A tyrosine on a loop of the target, flanked by a histidine and a valine, offers a binder both an aromatic face to pack against and a hydroxyl for hydrogen bonding. The target is a bacterial nucleotidyl transferase of the AbiEii/AbiGii toxin family, and its partner here is an 87-residue helical minibinder.

Target sequence: MPSSSPGSLLARLAQALDEAGFRYAVTGGQALLLHSRPRTTLDVDVTVAGYPEDAGRLVETLRAAGIIPLPDDPLAFAHRHYVIPCLDGATGLRVDVTIGFTPYEMEALARAVTAPVMGCPVHYLAPEDLLVHKLVAWRPQDRVDAQELLRAQPHMDLAYVRRWLREFEKALGTRLRARLNRLLRDTRSS

Starting binder: MDADEVAEEIRDIMENYENPRFAAAKIIALLDEAEEGDIKEAIRSDPEYYEYVKNWLKLLLVLAKARGDEETAERARKMLEILEKVQ

Structure prediction before any mutation:
């Protein structure tokens, strides 16, 4: 049954968020699928601009769209962790909602790329910001994803990427620009 | 939770939760579900766990401080202290 695909969930989520007036961008594997050679991904990750006072309205919007928060007290969870882990009732797929409030998140959302899903405009993280996410996360699969993204997007604004990696290095103490340099060498050698 | 169960939970988080904030939330919840010794033993079982856990806890700490969320910041600091003892 095609009605249980990530596409129907994405369109429904995008429509609900747009109608409620939320700024958002789809991230993670669904954004990777848009910008590079795909790997199988079913779950949906989304960042929604907001602050704790918006969590109540965001939860109500999600529930009305059939997307059910998993925690017993999703507002308390959101206030403590700035995320709302959810399950889509129709598809059984996970929907992880990040409440985005940092200057970086606002910049990334302003740069979002729009693509249609089942005729509905859906906003996605730009390739540069997806690369930043992968460089920070740095799991084995994230390294693979980042490499494929660099290959698929040879004209990325790497100066923009390096600028934000420098800010993240200040906050985390991790040598993120070194990770990028390693991937660039490996991509050129392949 | 014993050390084996903690290790399985960390692997499950790594495999199934791409969202760094949700992953960090599940990691600090281990403080409520396992003893410090079992957490340390689980993290020692795989070097990848150390870097993964450290990365997200540092991110969560930065975010919590920016919001003035002292309870979350304290829990993140406690888990980071446990990590320092693993090495």
């Amino acid at each position: 049954m095609p009605s249980s695909s990530p596409g129907s969930l994405l369109a429904r989520l995008a429509q609900a968020l747009d109608e409620a007036g939320f700024r958002y961008a789809v991230t993670g594997g669904q954004a990777l699928l848009l910008h590079s050679r795909p790997r199988t991904t079913l779950d949906v990750d989304v960042t929604v601009a907001g602050y704790p006072e918006d969590a109540g309205r965001l939860v109500e919007t999600l529930r009305a769209a059939g997307i059910i928060p998993l925690p017993d007290d999703p507002l308390a969870f959101a206030h403590r962790h700035y995320v709302i882990p959810c399950l889509d009732g129709a598809t059984g797929l996970r929907v992880d909602v990040t409440i985005g409030f940092t200057p970086y998140e606002m910049e990334a959302l302003a740069r979002a790329v729009t693509a249609p899903v089942m005729g509905c405009p859906v906003h996605y993280l730009a390739p540069e910001d997806l690369l930043v996410h992968k460089l920070v996360a740095w799991r084995p699969q994230d390294r693979v994803d980042a490499q494929e993204l660099l290959r698929a997007q040879p004209h990325m604004d790497l100066a923009y990427v390096r600028r934000w990696l420098r800010e993240f290095e200040k906050a985390l103490g991790t040598r993120l620009r070194a990770r990028l340099n390693r991937l660039l060498r490996d991509t050129r050698s392949s | 939770m014993d050390a084996d169960e903690v290790a399985e939970e960390i692997r499950d988080i790594m495999e199934n939760y791409e969202n760094p904030r949700f992953a960090a939330a599940k990691i600090i919840a281990l403080l409520d579900e396992a003893e410090e010794g079992d957490i340390k033993e689980a993290i020692r079982s795989d070097p990848e766990y150390y870097e993964y856990v450290k990365n997200w806890l540092k991110l969560l700490l930065v975010l919590a401080k920016a919001r003035g969320d002292e309870e979350t910041a304290e829990r993140a600091r406690k888990m980071l202290e446990i990590l320092e003892k693993v090495q």

All structures here are predicted, and effects on binding are computed from their interfaces, not measured. Each step edits the reference, meaning the best design so far. Edited positions always belong to the binder, and the residues they contact belong to the target.

## Step 1

Problem: What do N16->H in helix 1 and N19->L in the following loop do?

Solution: The modelled interface deteriorates, and the binder cannot be placed reliably. N16 had no stable partner, but N19 hydrogen-bonded to target T98. Leucine's side chain cannot make that bond, which may contribute.

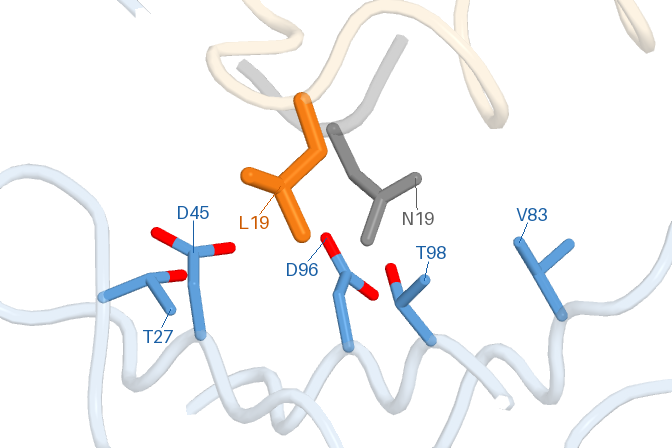
N19->L near target T27, D45 and T98, with the old side chain gray, the new one orange and target residues blue. Each close-up shows one of several predicted models, with close polar atoms joined by dashes; a bond that most other predictions lack is treated as absent in the text.

## Step 2

Problem: How do R21->Y and A25->L in helix 2 fare with E71->Q in helix 5?

Solution: The modelled interface deteriorates sharply, leaving no trustworthy placement. The edits remove the charges behind two salt bridges, R21 to target E105 and E71 to target R80, and add bulk where A25 met target H81. Any could be responsible.

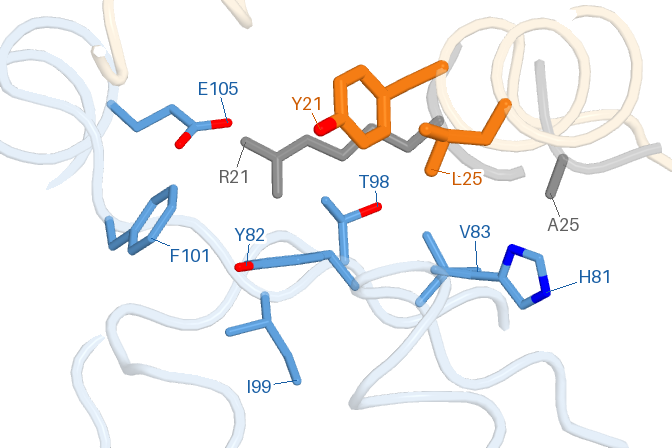
R21->Y and A25->L near target H81, T98 and E105.

## Step 3

Problem: What follows from loop edit E18->S, with A25->L and helix 4's E48->A?

Solution: A large deterioration follows, and the modelled binding position becomes uncertain. Serine cannot keep E18's salt bridges to target R39 and K134, while E48 had rested against target P140. The enlarged position 25 is also a suspect.

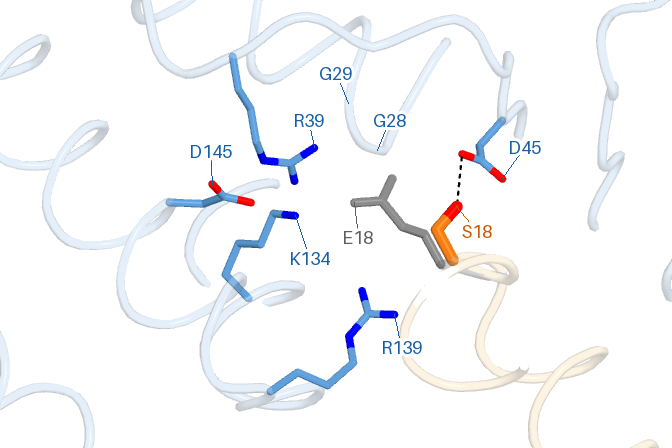
E18->S near target G29, R39 and K134.

## Step 4

Problem: What does A25->I do alone?

Solution: The modelled interface deteriorates, with no dependable arrangement to inspect. Alanine lay against target H81, and the likely inference is that branched isoleucine needs more room than this spot offers.

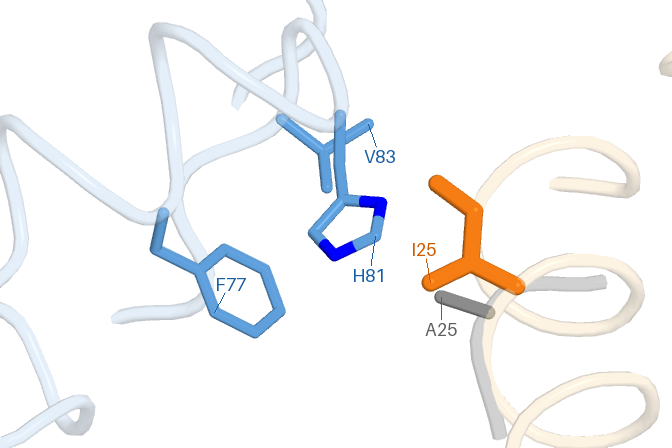
A25->I near target F77, H81 and V83.

## Step 5

Problem: What comes of E18->R and R21->E, plus F22->Y in helix 2?

Solution: The modelled interface deteriorates greatly and its geometry is unresolved. Both charge reversals could turn attraction into repulsion, at target R39 and K134 for position 18 and target E105 for position 21. Tyrosine also adds a hydroxyl where F22 met nonpolar target V83 and P85.

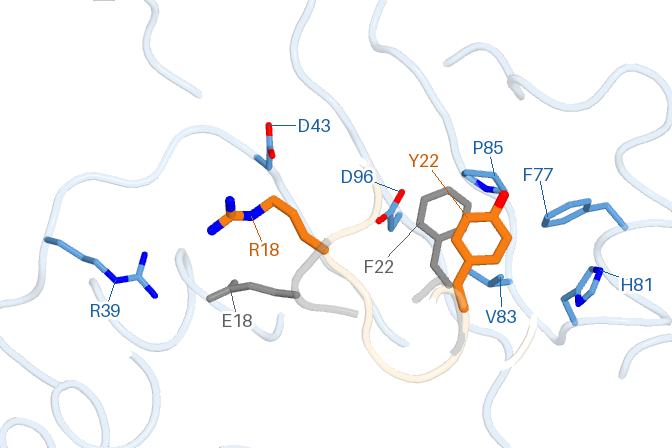
E18->R and F22->Y near target R39, V83 and P85.

## Step 6

Problem: What happens with R21->E and A25->R?

Solution: Again the deterioration is large, and the model finds no convincing fit. An acid replaces the partner of target E105, and a long side chain replaces the alanine beside target H81. Repulsion and crowding are both plausible.

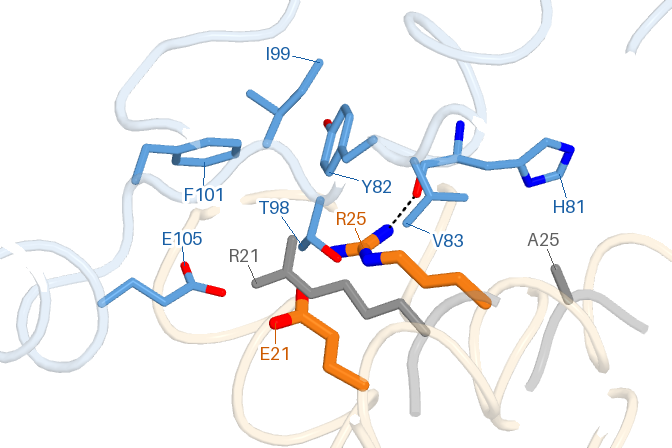
R21->E and A25->R near target H81 and E105.

## Step 7

Problem: How does R21->Q combine with N55->D and L59->A in helix 4?

Solution: The modelled interface deteriorates markedly, and the placement is unreliable. Besides removing R21's charge, the edits shrink L59, which touched target L172, and make position 55 acidic where it hydrogen-bonded to target V136's backbone. Their effects cannot be separated.

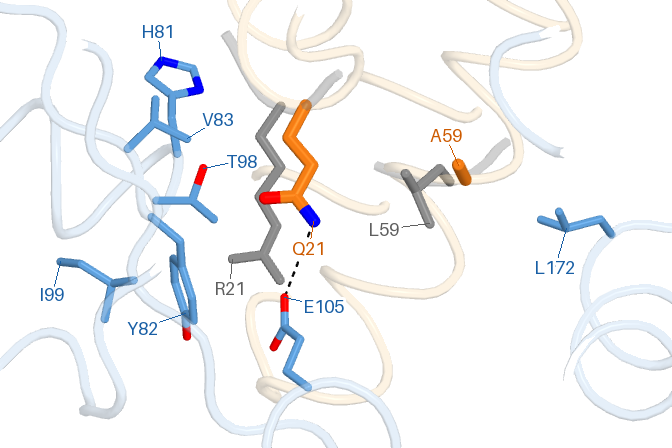
R21->Q and L59->A near target E105 and L172.

## Step 8

Problem: What do N19->E and helix 2's K26->Y do?

Solution: The modelled interface improves greatly, and this becomes the reference. E19 trades the bond to target T98 for hydrogen bonds to T27, H133 and the G28 backbone, and lies against D45. Where K26 had no lasting contact, Y26 meets target F77 and P85. Longer polar reach and added aromatic packing may both help.

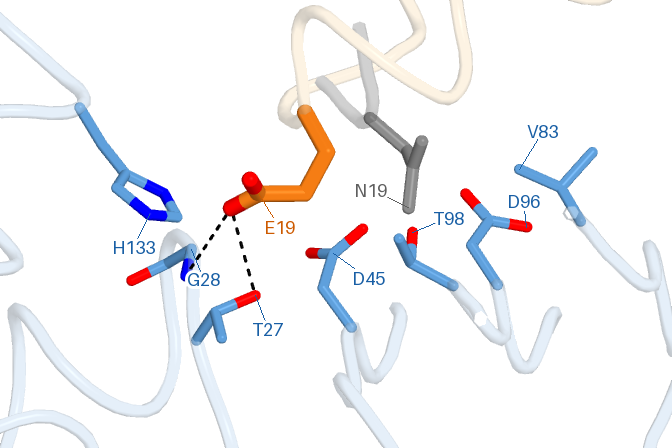
N19->E near target T27, G28 and H133.

## Step 9

Problem: What is the effect of E19->N with Y26->N?

Solution: The modelled interface deteriorates. N19 returns to target T98, position 26 loses its packing, and binder E18 loses its salt bridge to target K134. This supports the previous pair of edits without showing which matters more.

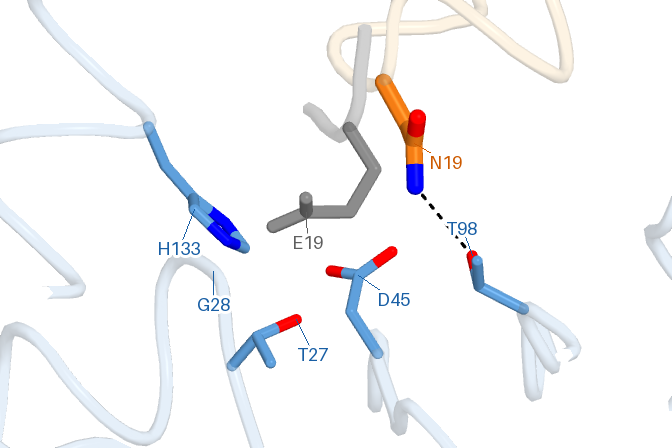
E19->N near target T27, T98 and H133.

## Step 10

Problem: How do helix 1's M14->F, R21->Q and F22->Y fare together?

Solution: A steep deterioration appears in the modelled interface. F14 keeps methionine's contacts with target R139, but Q21 loses the E105 salt bridge and the bond to I99's backbone. Y22 exchanges packing on target I84, P85 and V97 for hydrogen bonds along D96 to T98, apparently without compensating.

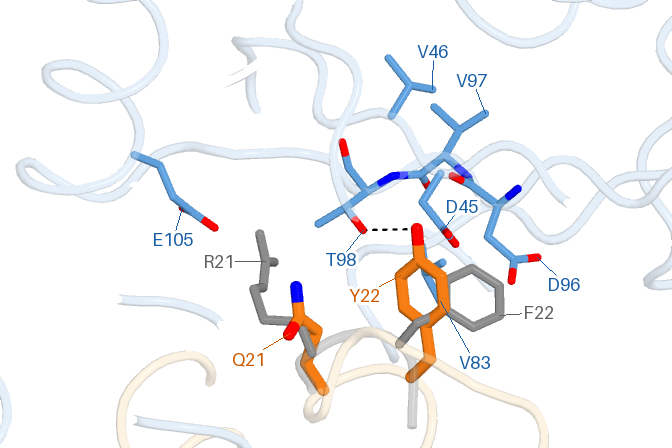
F22->Y and R21->Q near target D96, T98 and E105.

## Step 11

Problem: What does R21->Q do by itself?

Solution: The modelled interface deteriorates. Arginine packed against target T98, bonded to I99's backbone and paired with E105, whereas glutamine only grazes the surface. This isolated edit suggests that arginine's length and positive charge matter.

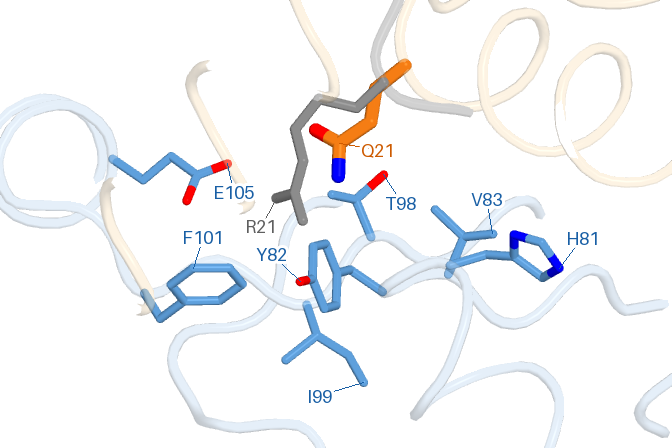
R21->Q near target T98, I99 and E105.

## Step 12

Problem: What results from E18->P, Y26->A and helix 5's R75->K?

Solution: The modelled interface deteriorates severely, with no credible docking. Proline removes E18's charge and constrains the loop, alanine removes the ring that met target F77 and P85, and lysine alters a side chain bonded to target R80's backbone. No single cause is established.

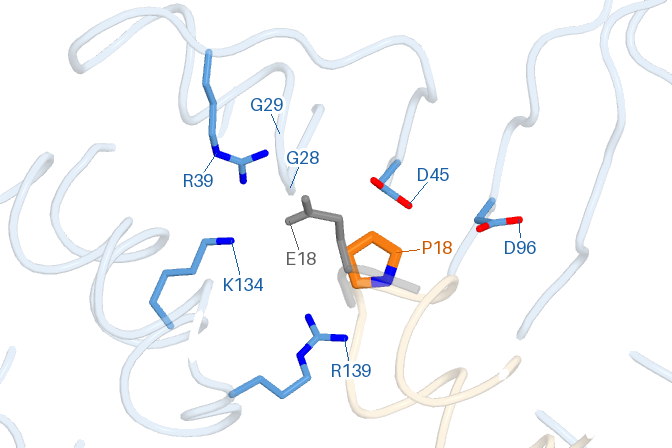
E18->P near target R39, K134 and R139.

## Step 13

Problem: What does T72->N in helix 5 do?

Solution: The modelled interface improves, so the edit joins the reference. Asparagine keeps threonine's hydrogen bond to target R80's backbone and adds one to Y82. Its amide probably bridges the two more readily than a short hydroxyl side chain can.

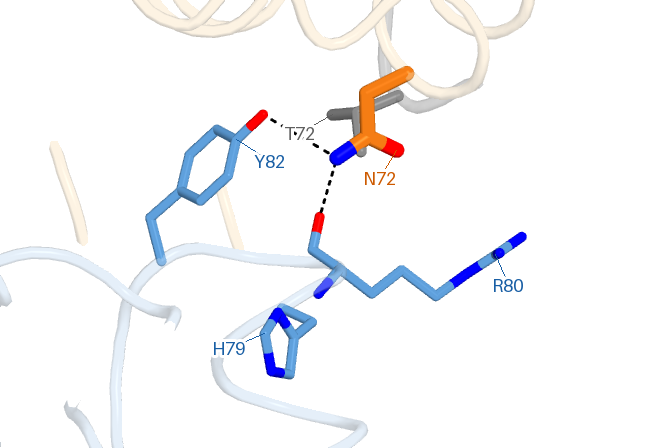
T72->N near target H79, R80 and Y82.

## Step 14

Problem: How does A23->I in helix 2 fare?

Solution: It makes the modelled interface deteriorate. Alanine had no regular partner, and isoleucine merely brushes target R139. Binder E18 loses its bond to target G29's backbone, but other contacts appear, so the cause is unclear.

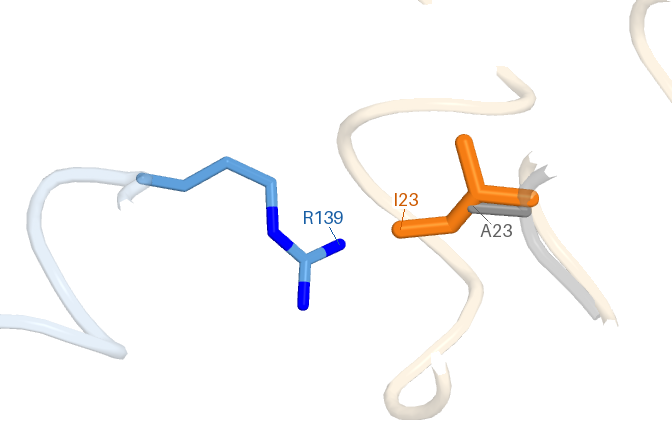
A23->I near target R139.

## Step 15

Problem: What follows from M14->L with helix 4's L60->F?

Solution: The modelled interface deteriorates. L14 retains the backbone bond to target R139, and F60 packs against target H81 and Y82, where leucine hardly reached Y82. Elsewhere, binder P20 leaves target V136 and binder R21 loses a bond to Y82's backbone. Neither edit can be singled out.

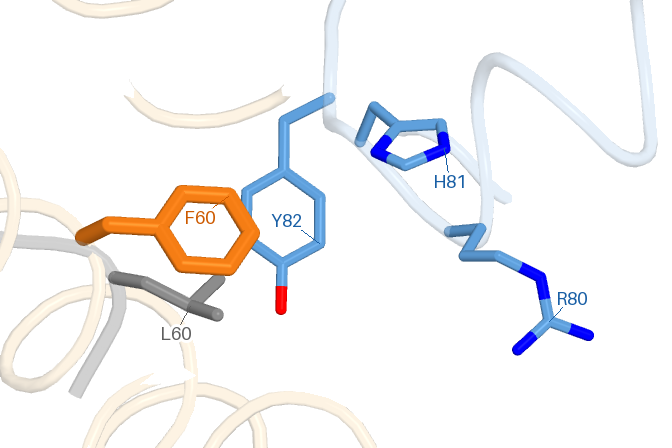
L60->F near target H81 and Y82.

## Step 16

Problem: What do E19->K, helix 4's R67->K and R75->H do?

Solution: The modelled interface deteriorates substantially. K19 loses the bonds to target H133 and G28, although its charge might seem to suit nearby D45. K67 keeps the salt bridge to target E53 and reaches Y51 but leaves Y82, while H75 bonds to target R80. The lost loop bonds are a plausible cause.

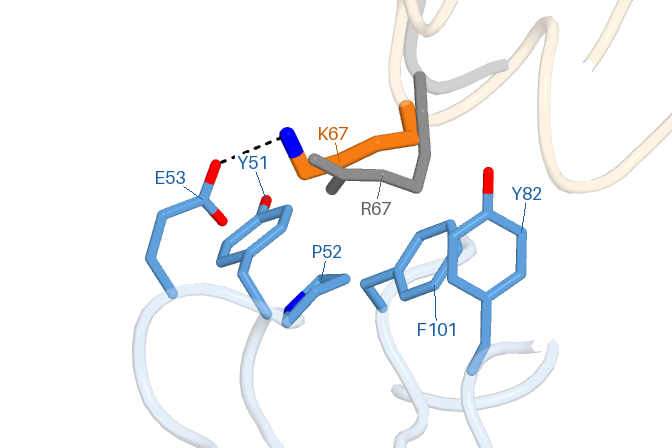
R67->K near target Y51, E53 and Y82.

## Step 17

Problem: What comes of loop edit Y17->R with L60->F and R67->L?

Solution: The modelled interface improves, and all three edits carry forward. R17 swaps tyrosine's hydrogen bond to target R94 for a salt bridge to D96, despite R94's like charge. F60 again meets target H81 and Y82. L67 gives up the E53 salt bridge but adds target Y51 to its packing on P52, Y82 and F101, a patch that probably suits a nonpolar residue. Credit remains with the combination.

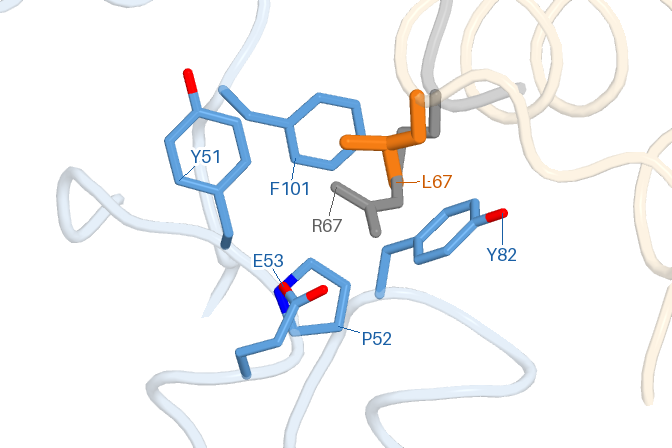
R67->L near target Y51, P52, Y82 and F101.

## Step 18

Problem: What happens with E18->H, helix 4's W56->L and R75->H?

Solution: The modelled interface is essentially unchanged, and the reference stays. H18 replaces the salt bridges to target R39 and K134 with a hydrogen bond to D142. L56 loses tryptophan's packing on target V136 and A137, and H75 loses contact with R80 and H81. The contacts do not explain this tolerance, though escaping the like charges of target D45 and D145 may help position 18.

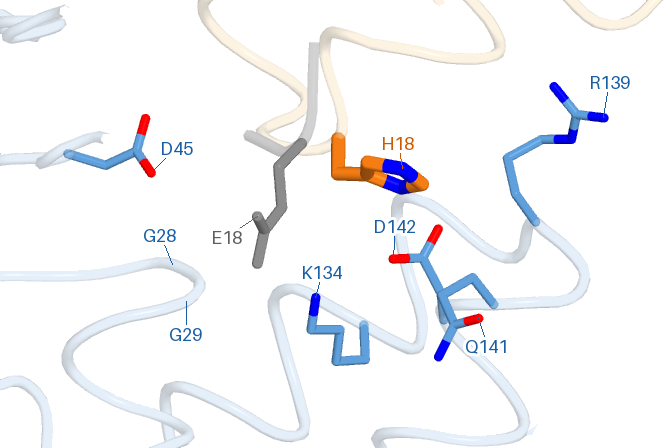
E18->H near target K134 and D142.

## The resulting design

The best design is that of step 17, carrying Y17->R, N19->E, K26->Y, L60->F, R67->L and T72->N. Its interface is confidently predicted and greatly improved over the start.

Final binder: MDADEVAEEIRDIMENREEPRFAAAYIIALLDEAEEGDIKEAIRSDPEYYEYVKNWLKLFLVLAKALGDEENAERARKMLEILEKVQ

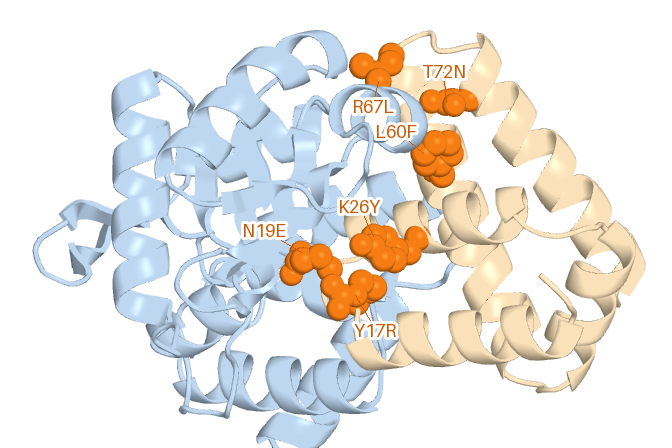
The final complex, with the target pale blue, the binder pale orange and side chains that differ from the start as orange spheres.

## What this target wants

The predictions favor arginine at binder position 21, reaching target E105 and I99, and a small residue at 25. Around target Y82, they favor an amide at 72 and, with evidence only in combination, nonpolar packing from 63, F60 and L67, alongside R17 at target D96. They also favor E19 at target G28 and H133 paired with aromatic Y26 at target P85, while F22 covers the strand around target V83.

Avoid removing R21's charge or putting bulky residues at 23 or 25. Lysine at 19 and tyrosine at 22 appear only in poorer combinations. Binder E18, W56 and R75 look less essential than their contacts suggest, since one joint replacement leaves the modelled interface about level.